# Side-chain substitutions in a minibinder for a TfoX N-terminal domain

The surface covered by the binder was a patch of strands and loops on a TfoX N-terminal domain-containing protein from Paracoccaceae. Methionine, leucine and phenylalanine side chains lay there among several basic residues. All structures and binding outcomes described here were computed, not measured.

Target sequence: MAWDEAVAQRIRTALGPLAAETVERKMFGGLCFLLRGHMLGGASGAGMGGGALLRVGPEGEAEALALPGVAPMILRGRPMRGFVKLSPQAAADPGTLPRLVALAAAFTAALPPK

Starting binder, 63 residues: MKKKKFKRIKRKAKKLLKKKNGITADEVIEIFKGGDEDDENGIYLALLLLSNNIEDAKDFLDE

Folding the sequences together gives this model.
């Protein structure tokens, strides 16, 4: 299994009613969640270190990074603005992932429909 | 082999960016179908496209 299905299910649970509006797509060994054509985040594949990746947006980034086990998404030696990564260990904490999903859902739902 | 696959991905991404009607998430996902989990450049490009960071994507492709 390339991603942790328990993480994927926690994302669905945290989304609540919004989960029915999302589309799930396999990508890079992970599972990507899309809301109205916009990337919300996903359960990261083992090759990407596992855990979760969430698109919280630039304004949500500081709040997200204050949570335990949340780090910037570093690619090519630089942080991707508006993205955060949650370690597999922190994803087991019942408070952190739902808070990140709430931030990501709020940011993504505010975007114009594509 | 990975270099050859990524060159094809870059070519498809450049073609997609020339379209005037915008880029859908499904179009991006199709380009990266079967992409390697440890391909940091592929993941970077995919995230830029999926988050509509079009100018950064163009800059990366012009490197």
């Amino acid at each position: 299994m390339a991603w942790d299905e328990a993480v994927a299910q926690r994302i669905r649970t945290a989304l609540g009613p919004l989960a029915a509006e999302t589309v799930e797509r396999k990508m890079f060994g992970g599972l990507c969640f899309l809301l109205r054509g916009h990337m919300l985040g996903g359960a990261s594949g083992a090759g990407m270190g596992g855990g979760a990746l969430l698109r919280v947006g630039p304004e949500g980034e500081a709040e997200a990074l204050a949570l335990p086990g949340v780090a910037p998404m570093i690619l090519r030696g630089r942080p991707m603005r508006g993205f955060v990564k949650l370690s597999p260990q922190a994803a087991a904490d019942p408070g952190t992932l739902p808070r990140l999903v709430a931030l990501a859902a709020a940011f993504t739902a505010a975007l114009p429909p594509k | 082999m990975k270099k050859k696959k990524f060159k094809r991905i870059k070519r498809k991404a450049k073609k997609l960016l020339k379209k005037k009607n915008g880029i859908t998430a499904d179009e991006v996902i199709e380009i990266f179908k079967g992409g390697d989990e440890d391909d940091e450049n592929g993941i970077y490009l995919a995230l830029l496209l999926l988050s509509n960071n079009i100018e950064d994507a163009k800059d990366f492709l012009d490197e």

The binder met this surface mainly through its second and third helices. Each mutant was made from, and compared with, the running best, initially the starting design. Substitutions always refer to the binder.

## 1. Ile43→Val and Leu50→Tyr

Predicted binding worsened with Ile43→Val and Leu50→Tyr, both in helix 3. Valine kept isoleucine's contacts with target Phe28, Met48 and Leu75, while tyrosine added target Leu34 to leucine's partners, Met27 and Met39. Binder Ile29 lost Met27, perhaps through crowding by the ring.

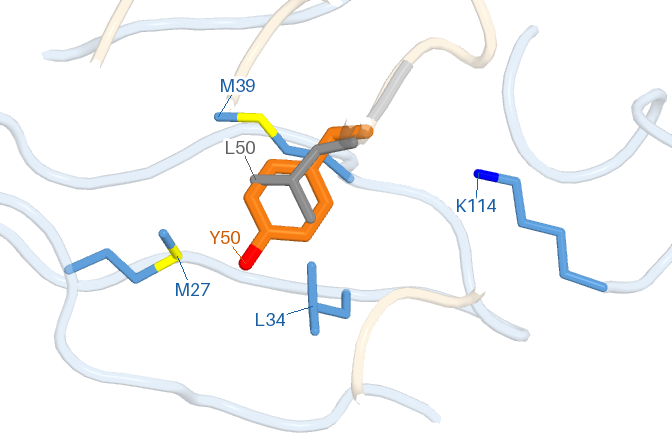
Leu50→Tyr near Met27, Leu34 and Met39, with the old side chain gray, the new one orange and target residues blue. Each close-up shows one of several predicted models, with close polar atoms joined by dashes; the description keeps to bonds found in a majority of the models.

## 2. Ile23→Tyr and Phe60→Glu

Ile23→Tyr and Phe60→Glu left the binder with far weaker predicted binding and no reliable placement on the target. Previously, the loop backbone at Ile23 had hydrogen-bonded to target Lys114, and Phe60 in helix 4 had rested against target Arg76. Either substitution could have been responsible.

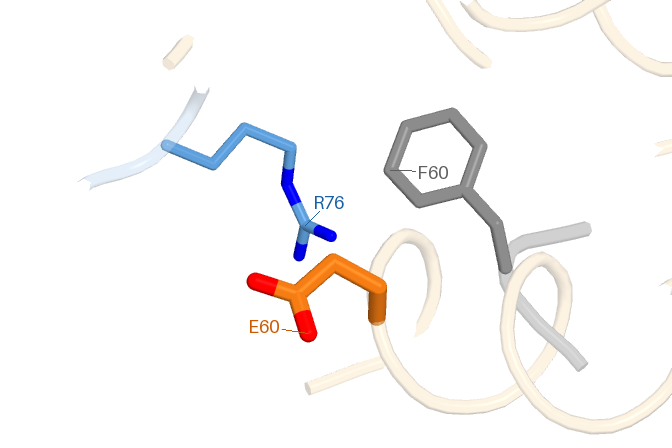
Phe60→Glu near target Arg76, laid onto the earlier design's pose.

## 3. Gly42→Val and Leu47→Ala

The Gly42→Val, Leu47→Ala form gripped the target less tightly in the model. Within helix 3, valine reached target Phe28, which glycine had only grazed. Alanine, however, gave up leucine's packing against target Met39, Leu53, Met80 and Phe83, probably leaving a hydrophobic hollow unfilled.

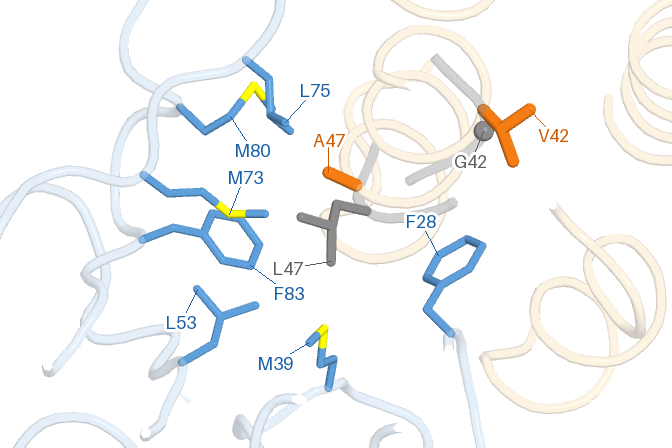
Leu47→Ala and Gly42→Val with target Phe28, Met39, Leu53, Met80 and Phe83.

## 4. Asn41→Leu and Ser51→Glu

With Asn41→Leu and Ser51→Glu engineered into helix 3, the binder was predicted to be an essentially unchanged partner. Leucine replaced a hydrogen bond to target Arg76 with packing. Glutamate kept target Phe83 but lost serine's backbone hydrogen bond to Arg55, though its charge may have suited these basic surroundings. The mutant was not retained.

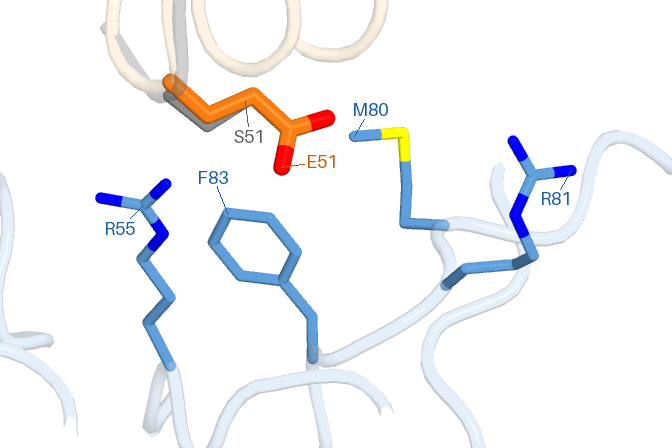
Ser51→Glu near target Arg55, Arg81 and Phe83.

## 5. Asn52→Asp and Asn53→Arg

Swapped into the running best, Asn52→Asp and Asn53→Arg boosted predicted binding. Neither loop asparagine had made steady contact. Aspartate now formed a salt bridge with target Lys114, while arginine hydrogen-bonded to the backbone of target Arg81 and lay against Phe83. The pair apparently extended the interface, and both were carried forward.

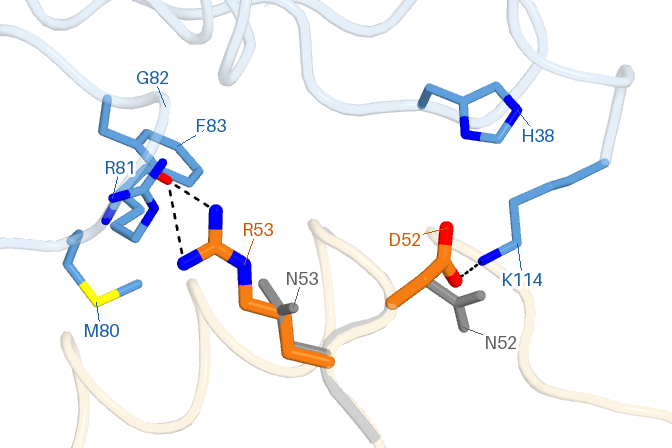
Asn52→Asp and Asn53→Arg near target Arg81, Phe83 and Lys114.

## 6. Gly42→Ala

Predicted binding improved with Gly42→Ala, which joined the running best. The added methyl group packed against target Phe28, which glycine had scarcely reached. Alanine also favors helices more than glycine does, so it may have steadied helix 3.

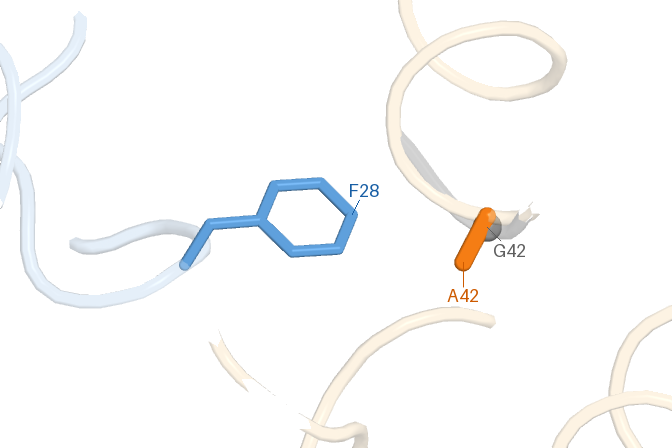
Gly42→Ala beside target Phe28.

## 7. Ser51→Lys

Ser51→Lys left the binder less tightly bound in the prediction. Lysine reached target Met80 and the Arg81 backbone, but the hydrogen bond to Arg55 disappeared, as did binder Arg53's bond to Arg81. Since the glutamate mutant had tolerated losing Arg55, positive charge among the target's arginines was a plausible cause.

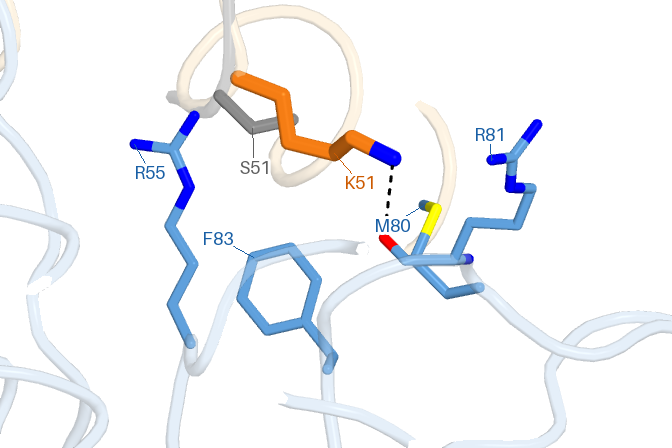
Ser51→Lys near target Arg55, Met80 and Arg81.

## 8. Asp26→Ser and Glu40→Arg

The Asp26→Ser, Glu40→Arg form was predicted to grip far less tightly and could not be placed with confidence. Asp26 in helix 2 had formed a salt bridge with target Arg25, and Glu40 in helix 3 had hydrogen-bonded to the target's Arg76 backbone. Removing both acids probably spoiled the charge match.

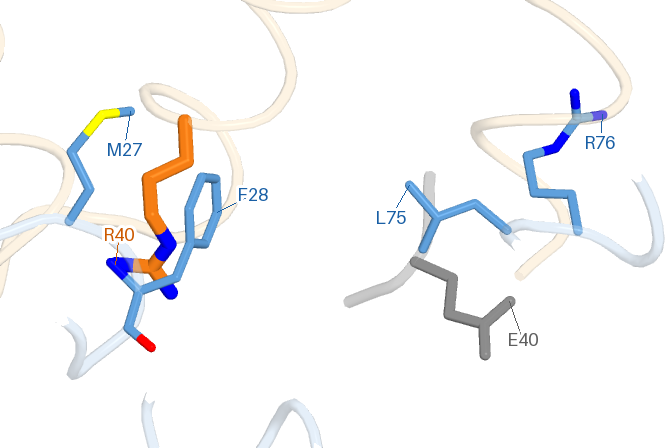
Glu40→Arg near target Leu75 and Arg76, laid onto the earlier design's pose.

## 9. Lys2→Ser and Phe6→Met

With Lys2→Ser and Phe6→Met, the binder became a tighter partner in the model, and both were retained. Neither position, in the N-terminal loop and helix 1 respectively, touched the target steadily before or after. Binder Ala25 regained target Leu34, but the contacts offered no clear explanation.

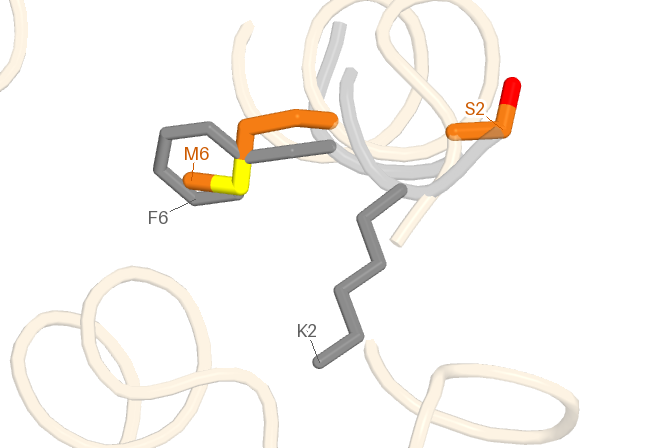
Lys2→Ser and Phe6→Met, with no target residue close enough to draw.

## 10. Asp26→Tyr and Leu47→Phe

Introduced together, Asp26→Tyr and Leu47→Phe severely impaired predicted binding. Tyrosine traded the salt bridge with target Arg25 for packing on Val23, Leu34 and Gly37. Phenylalanine spread to target Met27, Met48 and Leu75, while binder Phe32 lost Met27. The lost charge pair, an oversized ring, or both may have outweighed the wider contact.

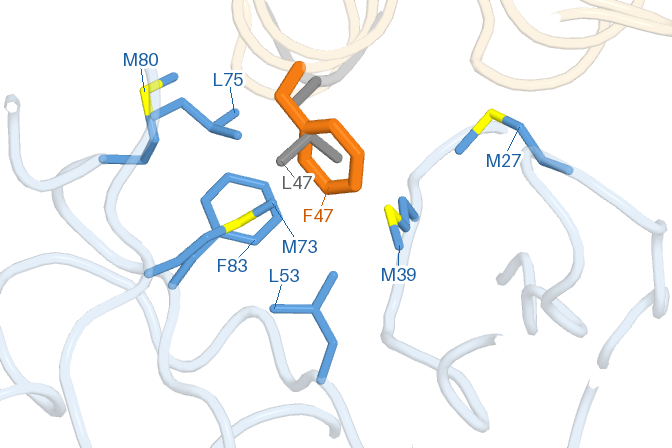
Leu47→Phe among target Met27, Met39, Leu53, Met73 and Leu75.

## 11. Glu37→Asp and Ser51→Gly

Predicted binding worsened with Glu37→Asp and Ser51→Gly. In the loop, aspartate kept target Phe28 and exchanged packing on Gly29 for a hydrogen bond to its backbone. Glycine preserved the backbone bond to target Arg55 but lost Phe83, and may have loosened the end of helix 3.

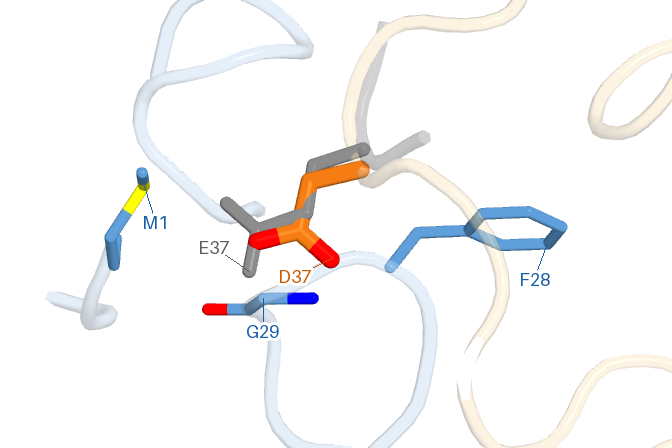
Glu37→Asp near target Phe28 and Gly29.

## 12. Glu40→Gln and Asp52→Thr

Glu40→Gln and Asp52→Thr left predicted binding far weaker, with no dependable bound arrangement. Glu40 had lain against target Leu75 and Arg76, and Asp52 had paired with Lys114. Both replacements were neutral, again suggesting a need for negative charge.

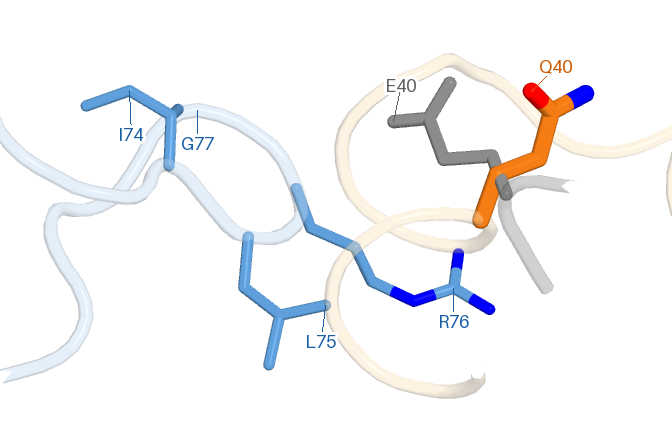
Glu40→Gln near target Leu75 and Arg76.

## 13. Asp26→Glu

The Asp26→Glu form gripped less tightly in the model, although the salt bridge with target Arg25 survived. Binder Leu47 lost target Met80, so the longer side chain may have shifted the binder's seating. Charge alone was apparently insufficient here.

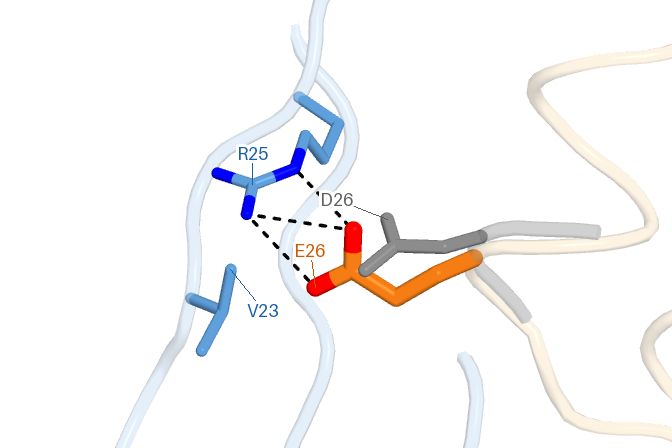
Asp26→Glu near target Val23 and Arg25.

## 14. Glu40→Ser and Arg53→Ser

Carrying Glu40→Ser and Arg53→Ser, the binder was a looser predicted partner. Ser40 only brushed target Leu75 and Arg76 and lost glutamate's hydrogen bond, while Ser53 no longer reached the Arg81 backbone. Both serines seemed too short for these contacts.

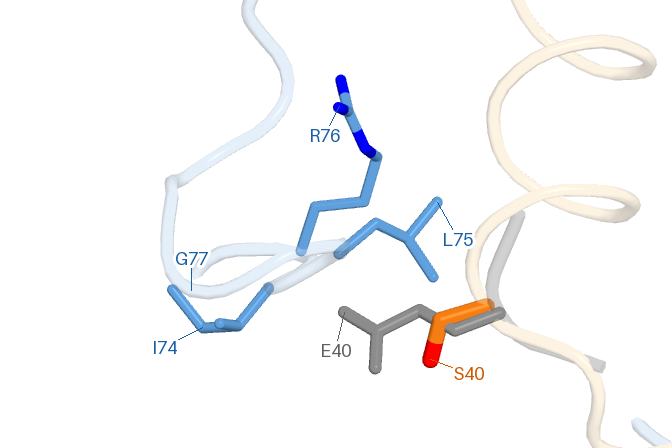
Glu40→Ser near target Leu75 and Arg76.

## 15. Glu37→Asp and Arg53→Asn

Swapped into the running best, Glu37→Asp and Arg53→Asn scarcely altered predicted binding and were not kept. Aspartate again bonded to the target's Gly29 backbone, while asparagine lost the bond to Arg81. Either both changes were mild or their effects cancelled.

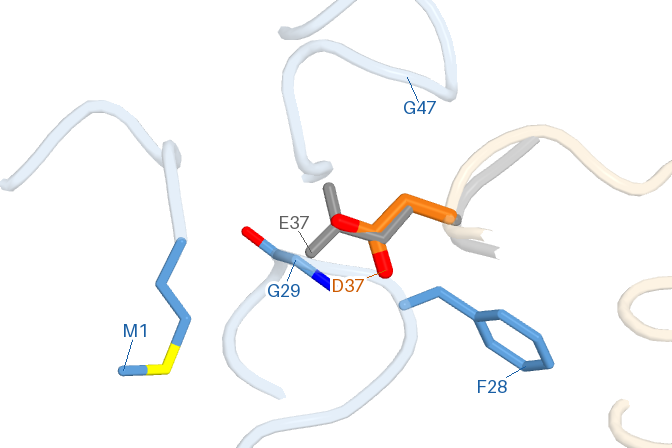
Glu37→Asp near target Phe28, Gly29 and Gly47.

## 16. Glu37→Asp and Leu50→Arg

Predicted binding worsened sharply with Glu37→Asp and Leu50→Arg. Aspartate behaved as before, and arginine kept leucine's contacts with target Met27 and Met39. Since Asp37 had been tolerated in mutant 15, placing a charge between these methionines was the likelier cause.

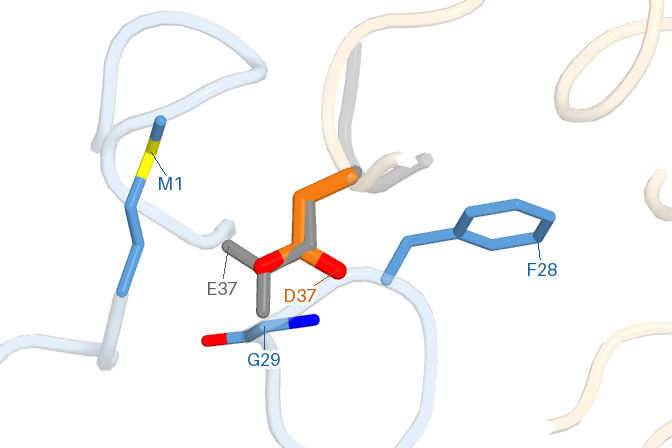
Glu37→Asp beside target Phe28 and Gly29.

## 17. Ala25→Glu and Tyr44→Val

Ala25→Glu and Tyr44→Val left the binder far less tightly bound in the prediction. Glutamate in helix 2 still touched target Leu34, setting a charge against a hydrophobic residue. Valine in helix 3 kept target Leu75 and Met80 but exchanged Arg76 for Arg78, and binder Phe60 also lost Arg76. Either change could have been costly.

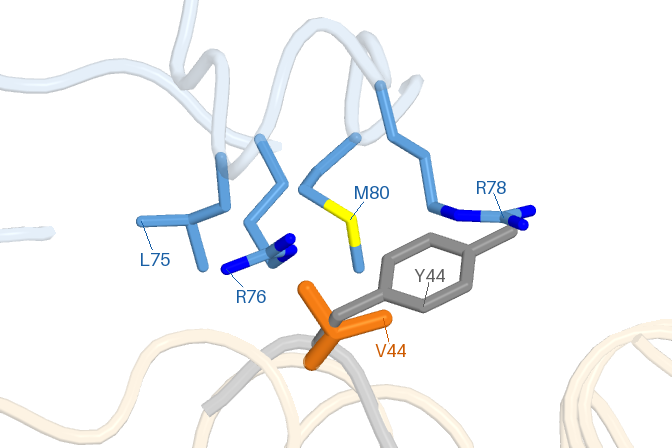
Tyr44→Val near target Leu75, Arg76, Arg78 and Met80.

## 18. Leu50→Ile and Glu63→Asp

The Leu50→Ile, Glu63→Asp form had a far weaker predicted grip. Isoleucine kept target Met39 but lost Met27, as did binder Phe32, and the shorter C-terminal aspartate lost the salt bridge to target Arg76. Branching and reach therefore seemed to matter, although their effects were not separated.

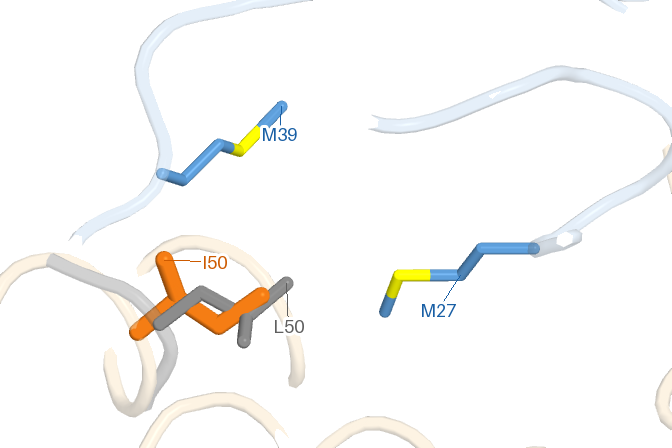
Leu50→Ile near target Met27 and Met39.

## What the target wanted from a binder

The best design overall was mutant 9, combining Lys2→Ser, Phe6→Met, Gly42→Ala, Asn52→Asp and Asn53→Arg. It was predicted to bind far better than the start, with a confidently modelled interface.

Final sequence: MSKKKMKRIKRKAKKLLKKKNGITADEVIEIFKGGDEDDENAIYLALLLLSDRIEDAKDFLDE

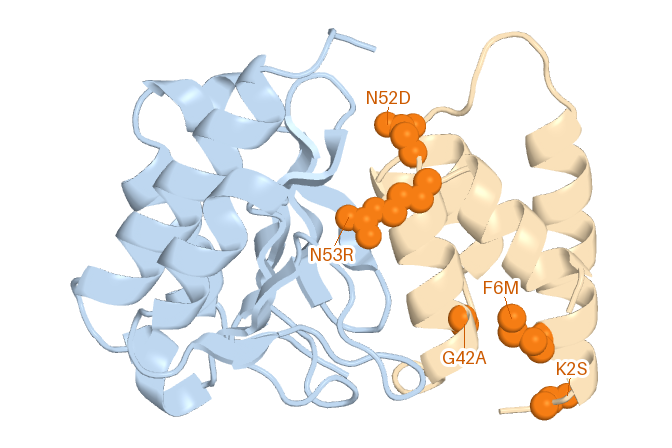
The final complex, with the target pale blue, the binder pale orange and side chains differing from the start as orange spheres.

The predictions favored a closely fitted hydrophobic face on helix 3. Binder Ala42 and Ile43 covered target Phe28, Tyr44 lay on Leu75, Arg76 and Met80, and leucines 47 and 50 met the target's methionines. Around this face they favored acids of suitable length opposite basic target residues: Asp26 at Arg25, Glu40 and Glu63 at Arg76, and Asp52 at Lys114. Binder Arg53 appeared less essential.

They disfavored lengthening Asp26, placing lysine at position 51, stripping away the acids, and resizing, rebranching or charging the two leucines. Only the first two were tested in isolation, so the others remained inferences from paired substitutions.